Student: An arginine juts from a helix of the target, a bacterial GIY-YIG domain-containing protein, and meets the first loop of our nanobody binder.

Target: MDDAYVYILRCSDNSLYTGWTNDIKNRLDKHNKGKGAKYTRARRPCKLVFYKKVNNKNKAMQIEYRIKRLNKKYKENIVDNFDRKKLELID

Starting binder: QVQLQESGGGLVQPGGSLRLSCAASGDVSSIIVMGWYRQSPGKQRELVATINVDGRTYHVYSVKGRFTISRENAKNAWYLQMNSLKPEDTGVYYCHALTNTLTESWGQGTQVTVSS

Backbone model:
């Protein structure tokens, strides 16, 4: 079973976008080529500012749903607590 | 780290009520979603209800209208009021927390038995 990820992007208007994927690198590339989501297409470039590997797709979807419904300040808190060194593991 | 402890389980007749309590300790300021799950014998643990840090709640269909999740910020606690209990509500109930690093914490569980 492939692992799944919950992630957050910082968009060009300083807003945050939450998603899930089984392939972070591929998904980020799609967002920045305008093939990801309507929200991010209009706000490119978007950069990865948070991700977390989770056990499976269902868990990723559940966590994504919970995060999407949070006020922005709590999403910013998630981003602020993210270990920036982990971004190197994706590149 | 966040530690969780449940209380309030027990034996109750169909149609009765119970109130479960969850007390959180440790890094409680990191909690962004609080919840209750349950596990019936031979089945997988399933979500019952959540309340997030900004107060928004969710209840699964099978308990909607009968169960109510709530929280008490001053005590770092959340609750599950269970009314109109049915035999199918029998199981071990676990409190659950999701933190701002997306780490999950679980309590040890409290038994709820609904039997005539």
């Amino acid at each position: 079973m492939d692992d799944a990820y919950v992630y957050i992007l910082r968009c060009s208007d300083n807003s945050l976008y939450t998603g899930w994927t089984n392939d972070i690198k591929n998904r980020l590339d799609k967002h920045n080529k305008g093939k990801g989501a309507k929200y991010t297409r209009a706000r490119r470039p978007c950069k990865l500012v948070f991700y977390k590997k989770v056990n499976n797709k269902n868990k990723a979807m559940q966590i994504e749903y919970r995060i999407k419904r949070l006020n922005k300040k709590y999403k910013e808190n998630i981003v602020d607590n993210f270990d920036r060194k982990k971004l190197e593991l994706i590149d | 780290q966040v530690q969780l402890q449940e209380s309030g389980g027990g034996l109750v007749q169909p149609g009765g009520s119970l109130r479960l309590s969850c007390a959180a300790s440790g890094d409680v300021s990191s909690i962004i979603v609080m919840g209750w799950y349950r596990q019936s014998p031979g089945k997988q643990r399933e979500l019952v209800a959540t309340i997030n840090v900004d107060g928004r709640t969710y209840h699964v269909y099978s308990v909607k209208g009968r169960f109510t999740i709530s929280r008490e910020n001053a005590k770092n606690a959340w609750y599950l009021q269970m009314n109109s209990l049915k035999p199918e509500d029998t199981g071990v109930y676990y409190c659950h927390a999701l933190t701002n690093t997306l780490t999950e914490s679980w309590g040890q569980g409290t038994q709820v038995t609904v039997s005539s």

Tutor: That is the target's Arg66. All structures and outcomes here are inferred from a computer model, not measured. Numbering is sequential along each chain. Substituted residues are the binder's, and their partners are the target's.

Student: Val53 rests against the target's Tyr74. True or false: Val53 to Asp strengthens predicted binding.

Tutor: False; it weakens, and the model cannot place the binder reliably. A charge probably suits that aromatic surface poorly.

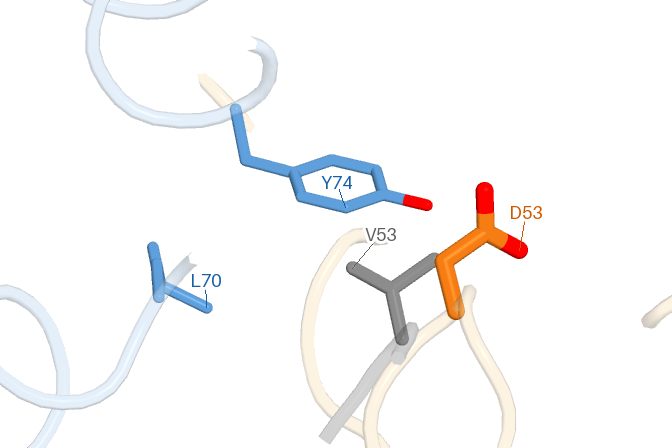
Val53 to Asp near Leu70 and Tyr74, with the old side chain gray, the new orange and target residues blue. Here and below, any dashes link polar atoms that lie close in one sampled model; the text follows the consensus of the predictions, so the two can differ.

Student: Thr101 grazes the target's Lys52 and Asn81, while Glu104 forms a salt bridge with Lys59. True or false: Thr101 to Gln with Glu104 to Val changes predicted binding very little.

Tutor: False; it deteriorates sharply, leaving no trustworthy arrangement. Valine cannot form that bridge, a plausible cause, though glutamine may contribute.

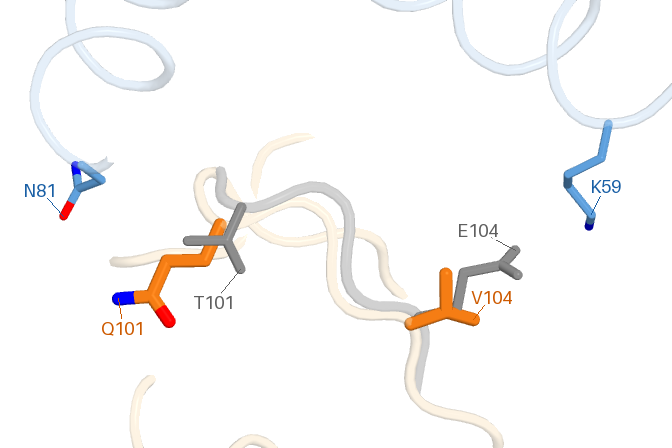
Thr101 to Gln and Glu104 to Val, overlaid on the earlier pose, with Lys59 and Asn81.

Student: Asp54 hydrogen-bonds to the target's Asn71 backbone and touches Tyr74; Asn100 hydrogen-bonds to Asn77. With Asp54 to Gln and Asn100 to Lys, is the modelled complex more or less stable?

Tutor: About equally stable. Glutamine adds Leu70 and the Arg69 backbone, while lysine trades Asn77 for Asn81. Gains and losses may cancel.

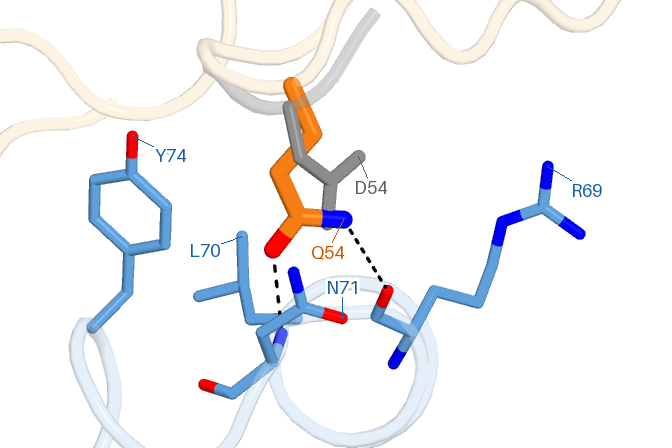
Asp54 to Gln beside Arg69, Leu70, Asn71 and Tyr74.

Student: Leu102 nestles among the target's Val6, Phe50, Lys52, Ile63 and Ile67; Thr103 skims Lys52. Suppose we make Leu102 to Ala and Thr103 to Ser. Is this a poorer predicted binder?

Tutor: No, about as good. Alanine keeps only Phe50, and serine still skims Lys52. The contacts don't explain this tolerance.

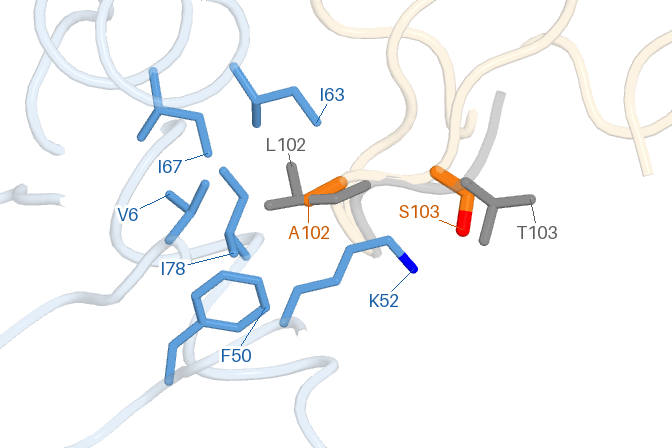
Leu102 to Ala and Thr103 to Ser amid Val6, Phe50, Lys52, Ile63, Ile67 and Ile78.

Student: Thr50 hardly reaches the target's Arg66. Arg56 lies against the like-charged Arg69, hydrogen-bonding to its backbone. Weaker or stronger in prediction: Thr50 to Tyr with Arg56 to Glu?

Tutor: Far stronger, and this becomes the working design. Tyrosine leans on Arg66, and glutamate forms a salt bridge with Arg69. Added surface and repulsion turned into attraction could both help.

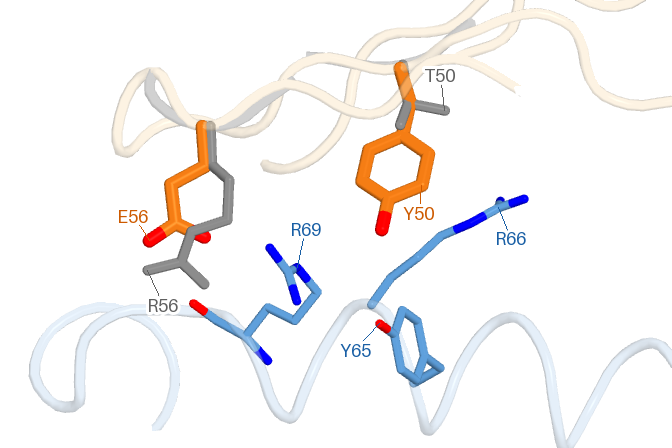
Thr50 to Tyr and Arg56 to Glu facing Tyr65, Arg66 and Arg69.

Student: Thr103 now hydrogen-bonds to the target's Lys52. So if I introduce Thr103 to Phe, does predicted binding go down?

Tutor: No, it holds steady. Phenylalanine only brushes Lys52, so that bond seems dispensable. The working design stays.

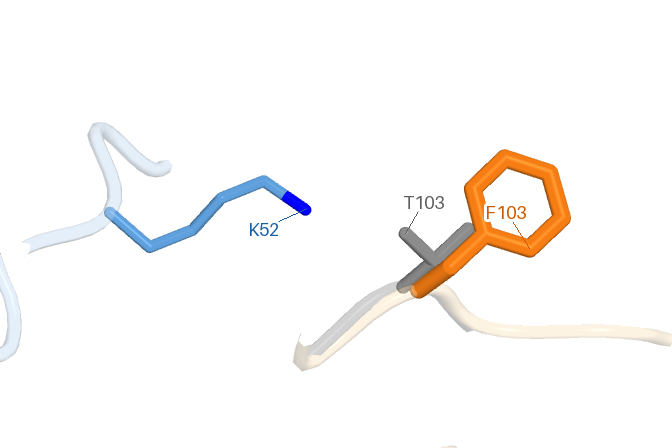
Thr103 to Phe beside Lys52.

Student: Tyr50 contacts the target's Arg66, and Asn52 its Leu70. True or false: Tyr50 to Glu with Asn52 to Gln strengthens predicted binding.

Tutor: False; it weakens. Glutamate pairs with Arg66 and glutamine keeps Leu70, but hydrogen bonds to the Asn71 backbone and Lys52 disappear elsewhere. Perhaps a salt bridge cannot replace the ring.

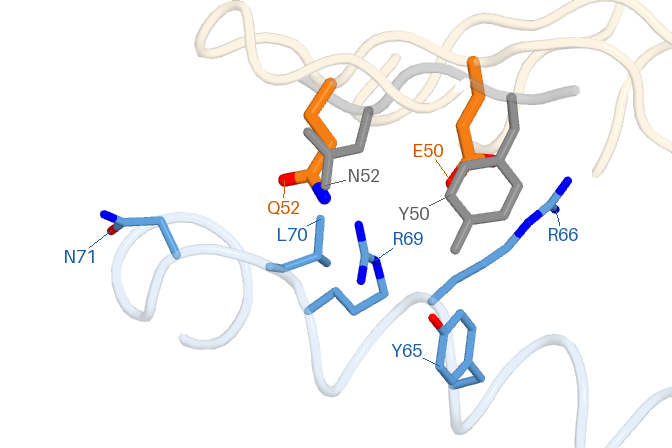
Tyr50 to Glu and Asn52 to Gln near Tyr65, Arg66, Arg69, Leu70 and Asn71.

Student: Val33 touches the target's Arg66, and Thr103 still bonds to Lys52. True or false: Val33 to Tyr with Thr103 to Phe leaves predicted binding almost unchanged.

Tutor: False; it improves, and both enter the working design. Tyrosine covers Arg66 and Leu70 and hydrogen-bonds to the Arg66 backbone. Phe103 again just brushes Lys52 and was neutral alone, so tyrosine probably supplies the gain.

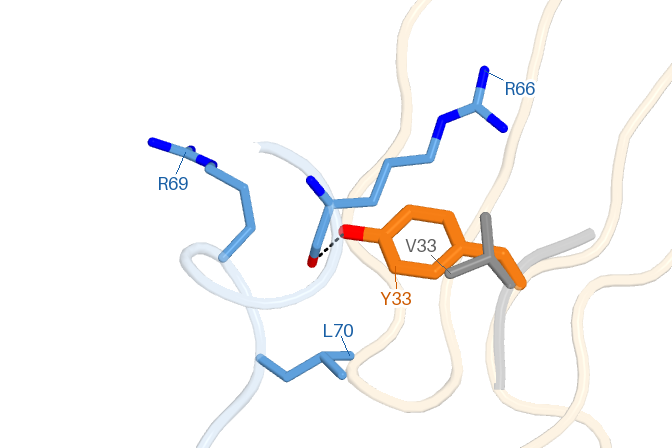
Val33 to Tyr against Arg66, Arg69 and Leu70.

Student: Tyr33 holds those contacts, and Glu104 pairs with the target's Lys59. Would Tyr33 to Gln with Glu104 to Gln make the modelled complex more or less stable?

Tutor: Much less stable, with no dependable placement. A ring and a charge vanish together, and either loss could matter.

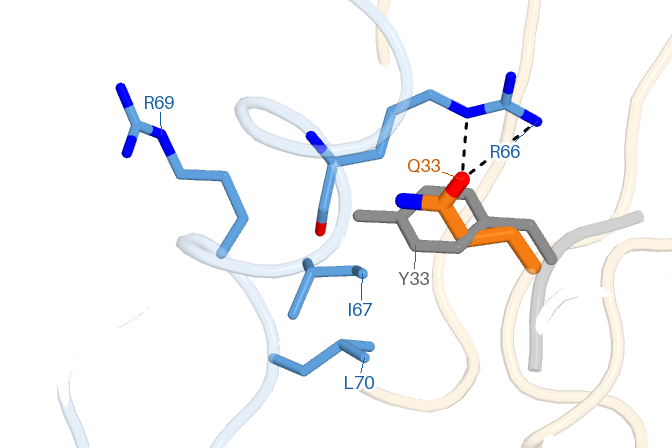
Tyr33 to Gln near Arg66, Ile67, Arg69 and Leu70.

Student: Asn52 touches the target's Leu70; Asp54 hydrogen-bonds to Asn71 and meets Tyr74. Suppose Asn52 to Trp and Asp54 to Phe are present. Is the candidate expected to bind more poorly?

Tutor: Yes, far more poorly, and its position is uncertain. Two bulky rings may crowd this loop, and phenylalanine's side chain cannot keep the hydrogen bonds.

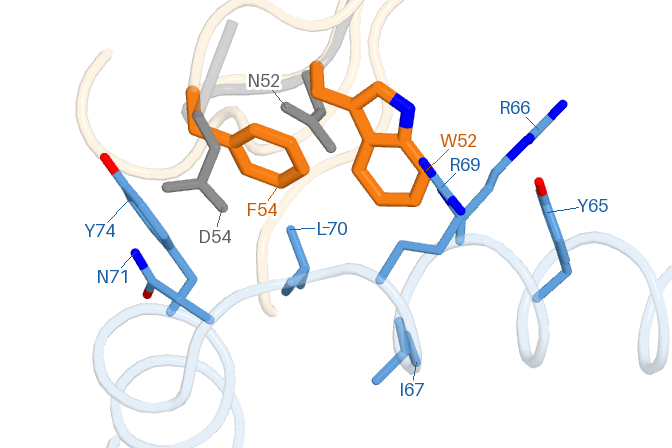
Asn52 to Trp and Asp54 to Phe near Tyr65, Arg66, Ile67, Arg69, Leu70, Asn71 and Tyr74.

Student: Val53 sits on the target's Tyr74, and Glu56 pairs with Arg69. Weaker or stronger in the model: Val53 to Ser with Glu56 to Ile?

Tutor: Weaker. Serine still meets Tyr74, but isoleucine scarcely reaches Arg69. Losing the salt bridge is a likely cause, though serine also offers less nonpolar surface.

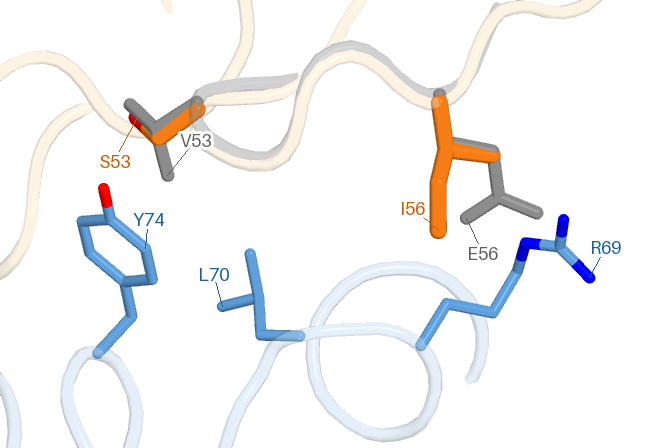
Val53 to Ser and Glu56 to Ile beside Arg69, Leu70 and Tyr74.

Student: Tyr33 spans the target's Arg66 and Leu70; Asn100 hydrogen-bonds to Asn77. If I introduce Tyr33 to Asp and Asn100 to Met, does predicted binding go down?

Tutor: Yes, steeply. Aspartate forms a salt bridge with Arg66 but loses Leu70 and the backbone bond; methionine moves to Asn81. An earlier candidate tolerated losing Asn77, so I suspect the missing tyrosine.

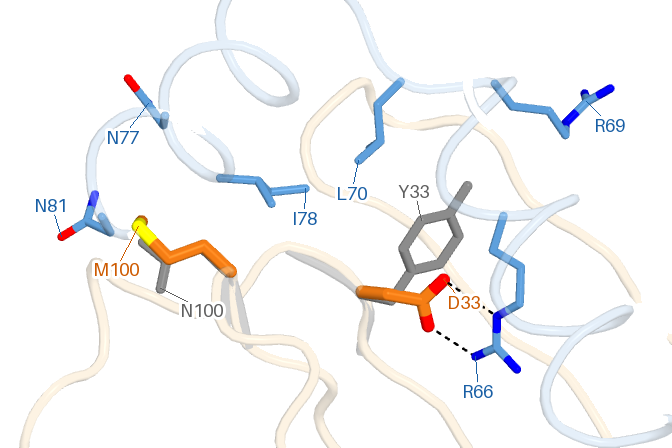
Tyr33 to Asp and Asn100 to Met with Arg66, Arg69, Leu70, Asn77, Ile78 and Asn81.

Student: Asp54 bonds to the target's Asn71 side chain and backbone, and touches Tyr74. True or false: Asp54 to His strengthens predicted binding.

Tutor: True, and it joins the working design. Histidine keeps the backbone bond and lies against Leu70, Asn71 and Tyr74, while the binder's Asn52 leaves Leu70. A compact ring that also hydrogen-bonds seems to suit this partly polar spot.

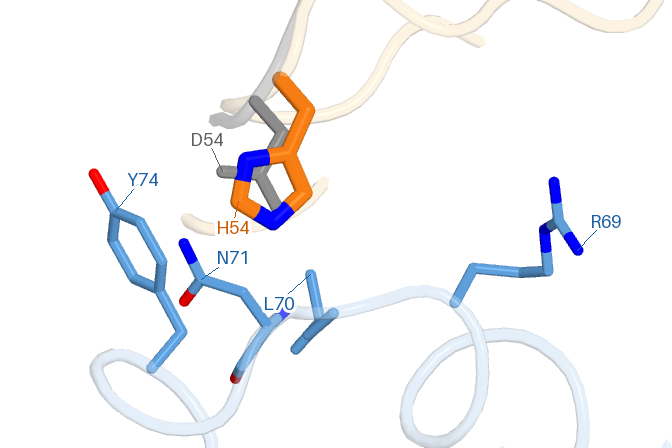
Asp54 to His among Arg69, Leu70, Asn71 and Tyr74.

Student: Tyr50 leans on the target's Arg66, and Glu104 pairs with Lys59. True or false: Tyr50 to Phe with Glu104 to Asp changes predicted binding very little.

Tutor: True. Both interactions survive, suggesting that a ring and a negative charge suffice. The working design is unchanged.

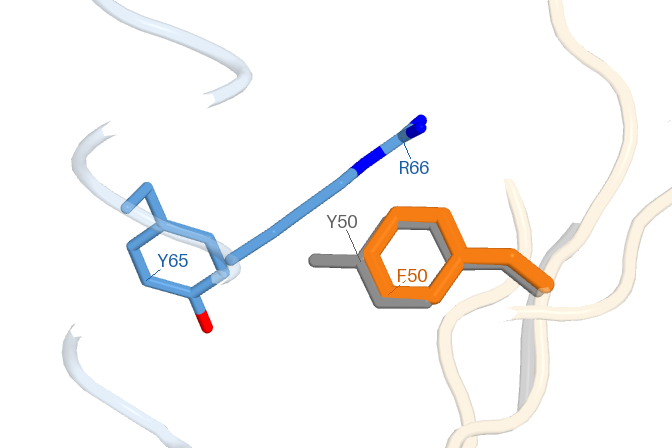
The binder's Tyr50 to Phe beside Tyr65 and Arg66.

Student: Tyr33 still contacts the target's Leu70 and Arg66, backbone bond included. With Tyr33 to Ile, is the computed complex more or less stable?

Tutor: Less stable. Isoleucine touches only Arg66, although the binder's Asn52 regains Leu70. It probably lacks tyrosine's reach and hydroxyl.

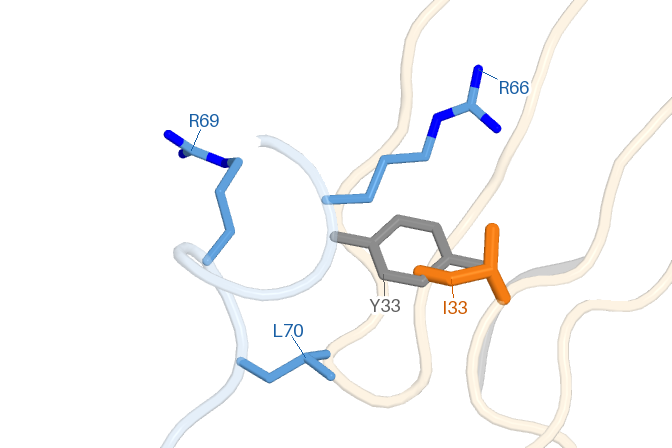
Tyr33 to Ile near Arg66, Arg69 and Leu70.

Student: Tyr33 has those same partners, and Phe103 brushes the target's Lys52. Suppose we make Tyr33 to Phe and Phe103 to Leu. Is that a poorer predicted binder?

Tutor: Yes, much poorer. Phenylalanine keeps Arg66 and Leu70 without the backbone bond, and the binder's Tyr37 also loses its hydrogen bond to Arg66. Leucine merely grazes Lys52. The missing hydroxyl is the likelier cause, though it isn't isolated.

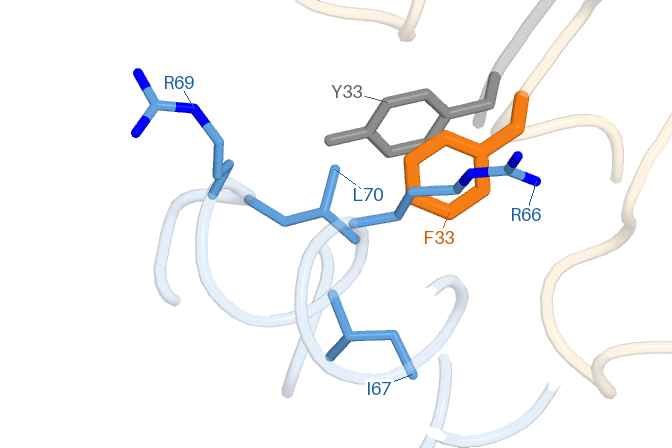
Tyr33 to Phe beside Arg66, Ile67, Arg69 and Leu70.

Student: Which design comes out best, and what does this target want?

Tutor: The one carrying Tyr33, Tyr50, His54, Glu56 and Phe103. It is predicted to bind far better than the start, with a confidently modelled interface.

Final binder: QVQLQESGGGLVQPGGSLRLSCAASGDVSSIIYMGWYRQSPGKQRELVAYINVHGETYHVYSVKGRFTISRENAKNAWYLQMNSLKPEDTGVYYCHALTNTLFESWGQGTQVTVSS

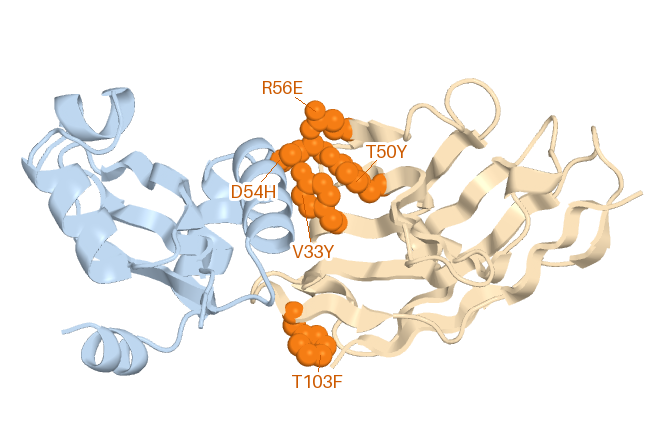
The final complex, target pale blue and binder pale orange, with changed side chains as orange spheres.

Tutor: The predictions favor surrounding the target's Arg66 with binder aromatics: tyrosine at 33, bonding to its backbone, and tyrosine or phenylalanine at 50. They favor glutamate at 56 facing Arg69, either acid at 104 facing Lys59, valine at 53 against Tyr74, and histidine at 54 beside Leu70 and Asn71. Binder positions 102 and 103 appear more forgiving.

They discourage replacing Tyr33, placing aspartate at 53, or putting bulky rings at both 52 and 54. Candidates that drop the acid at 56 or 104, or trade a ring on Arg66 for an acid, also fare worse, though each of them carries a second substitution.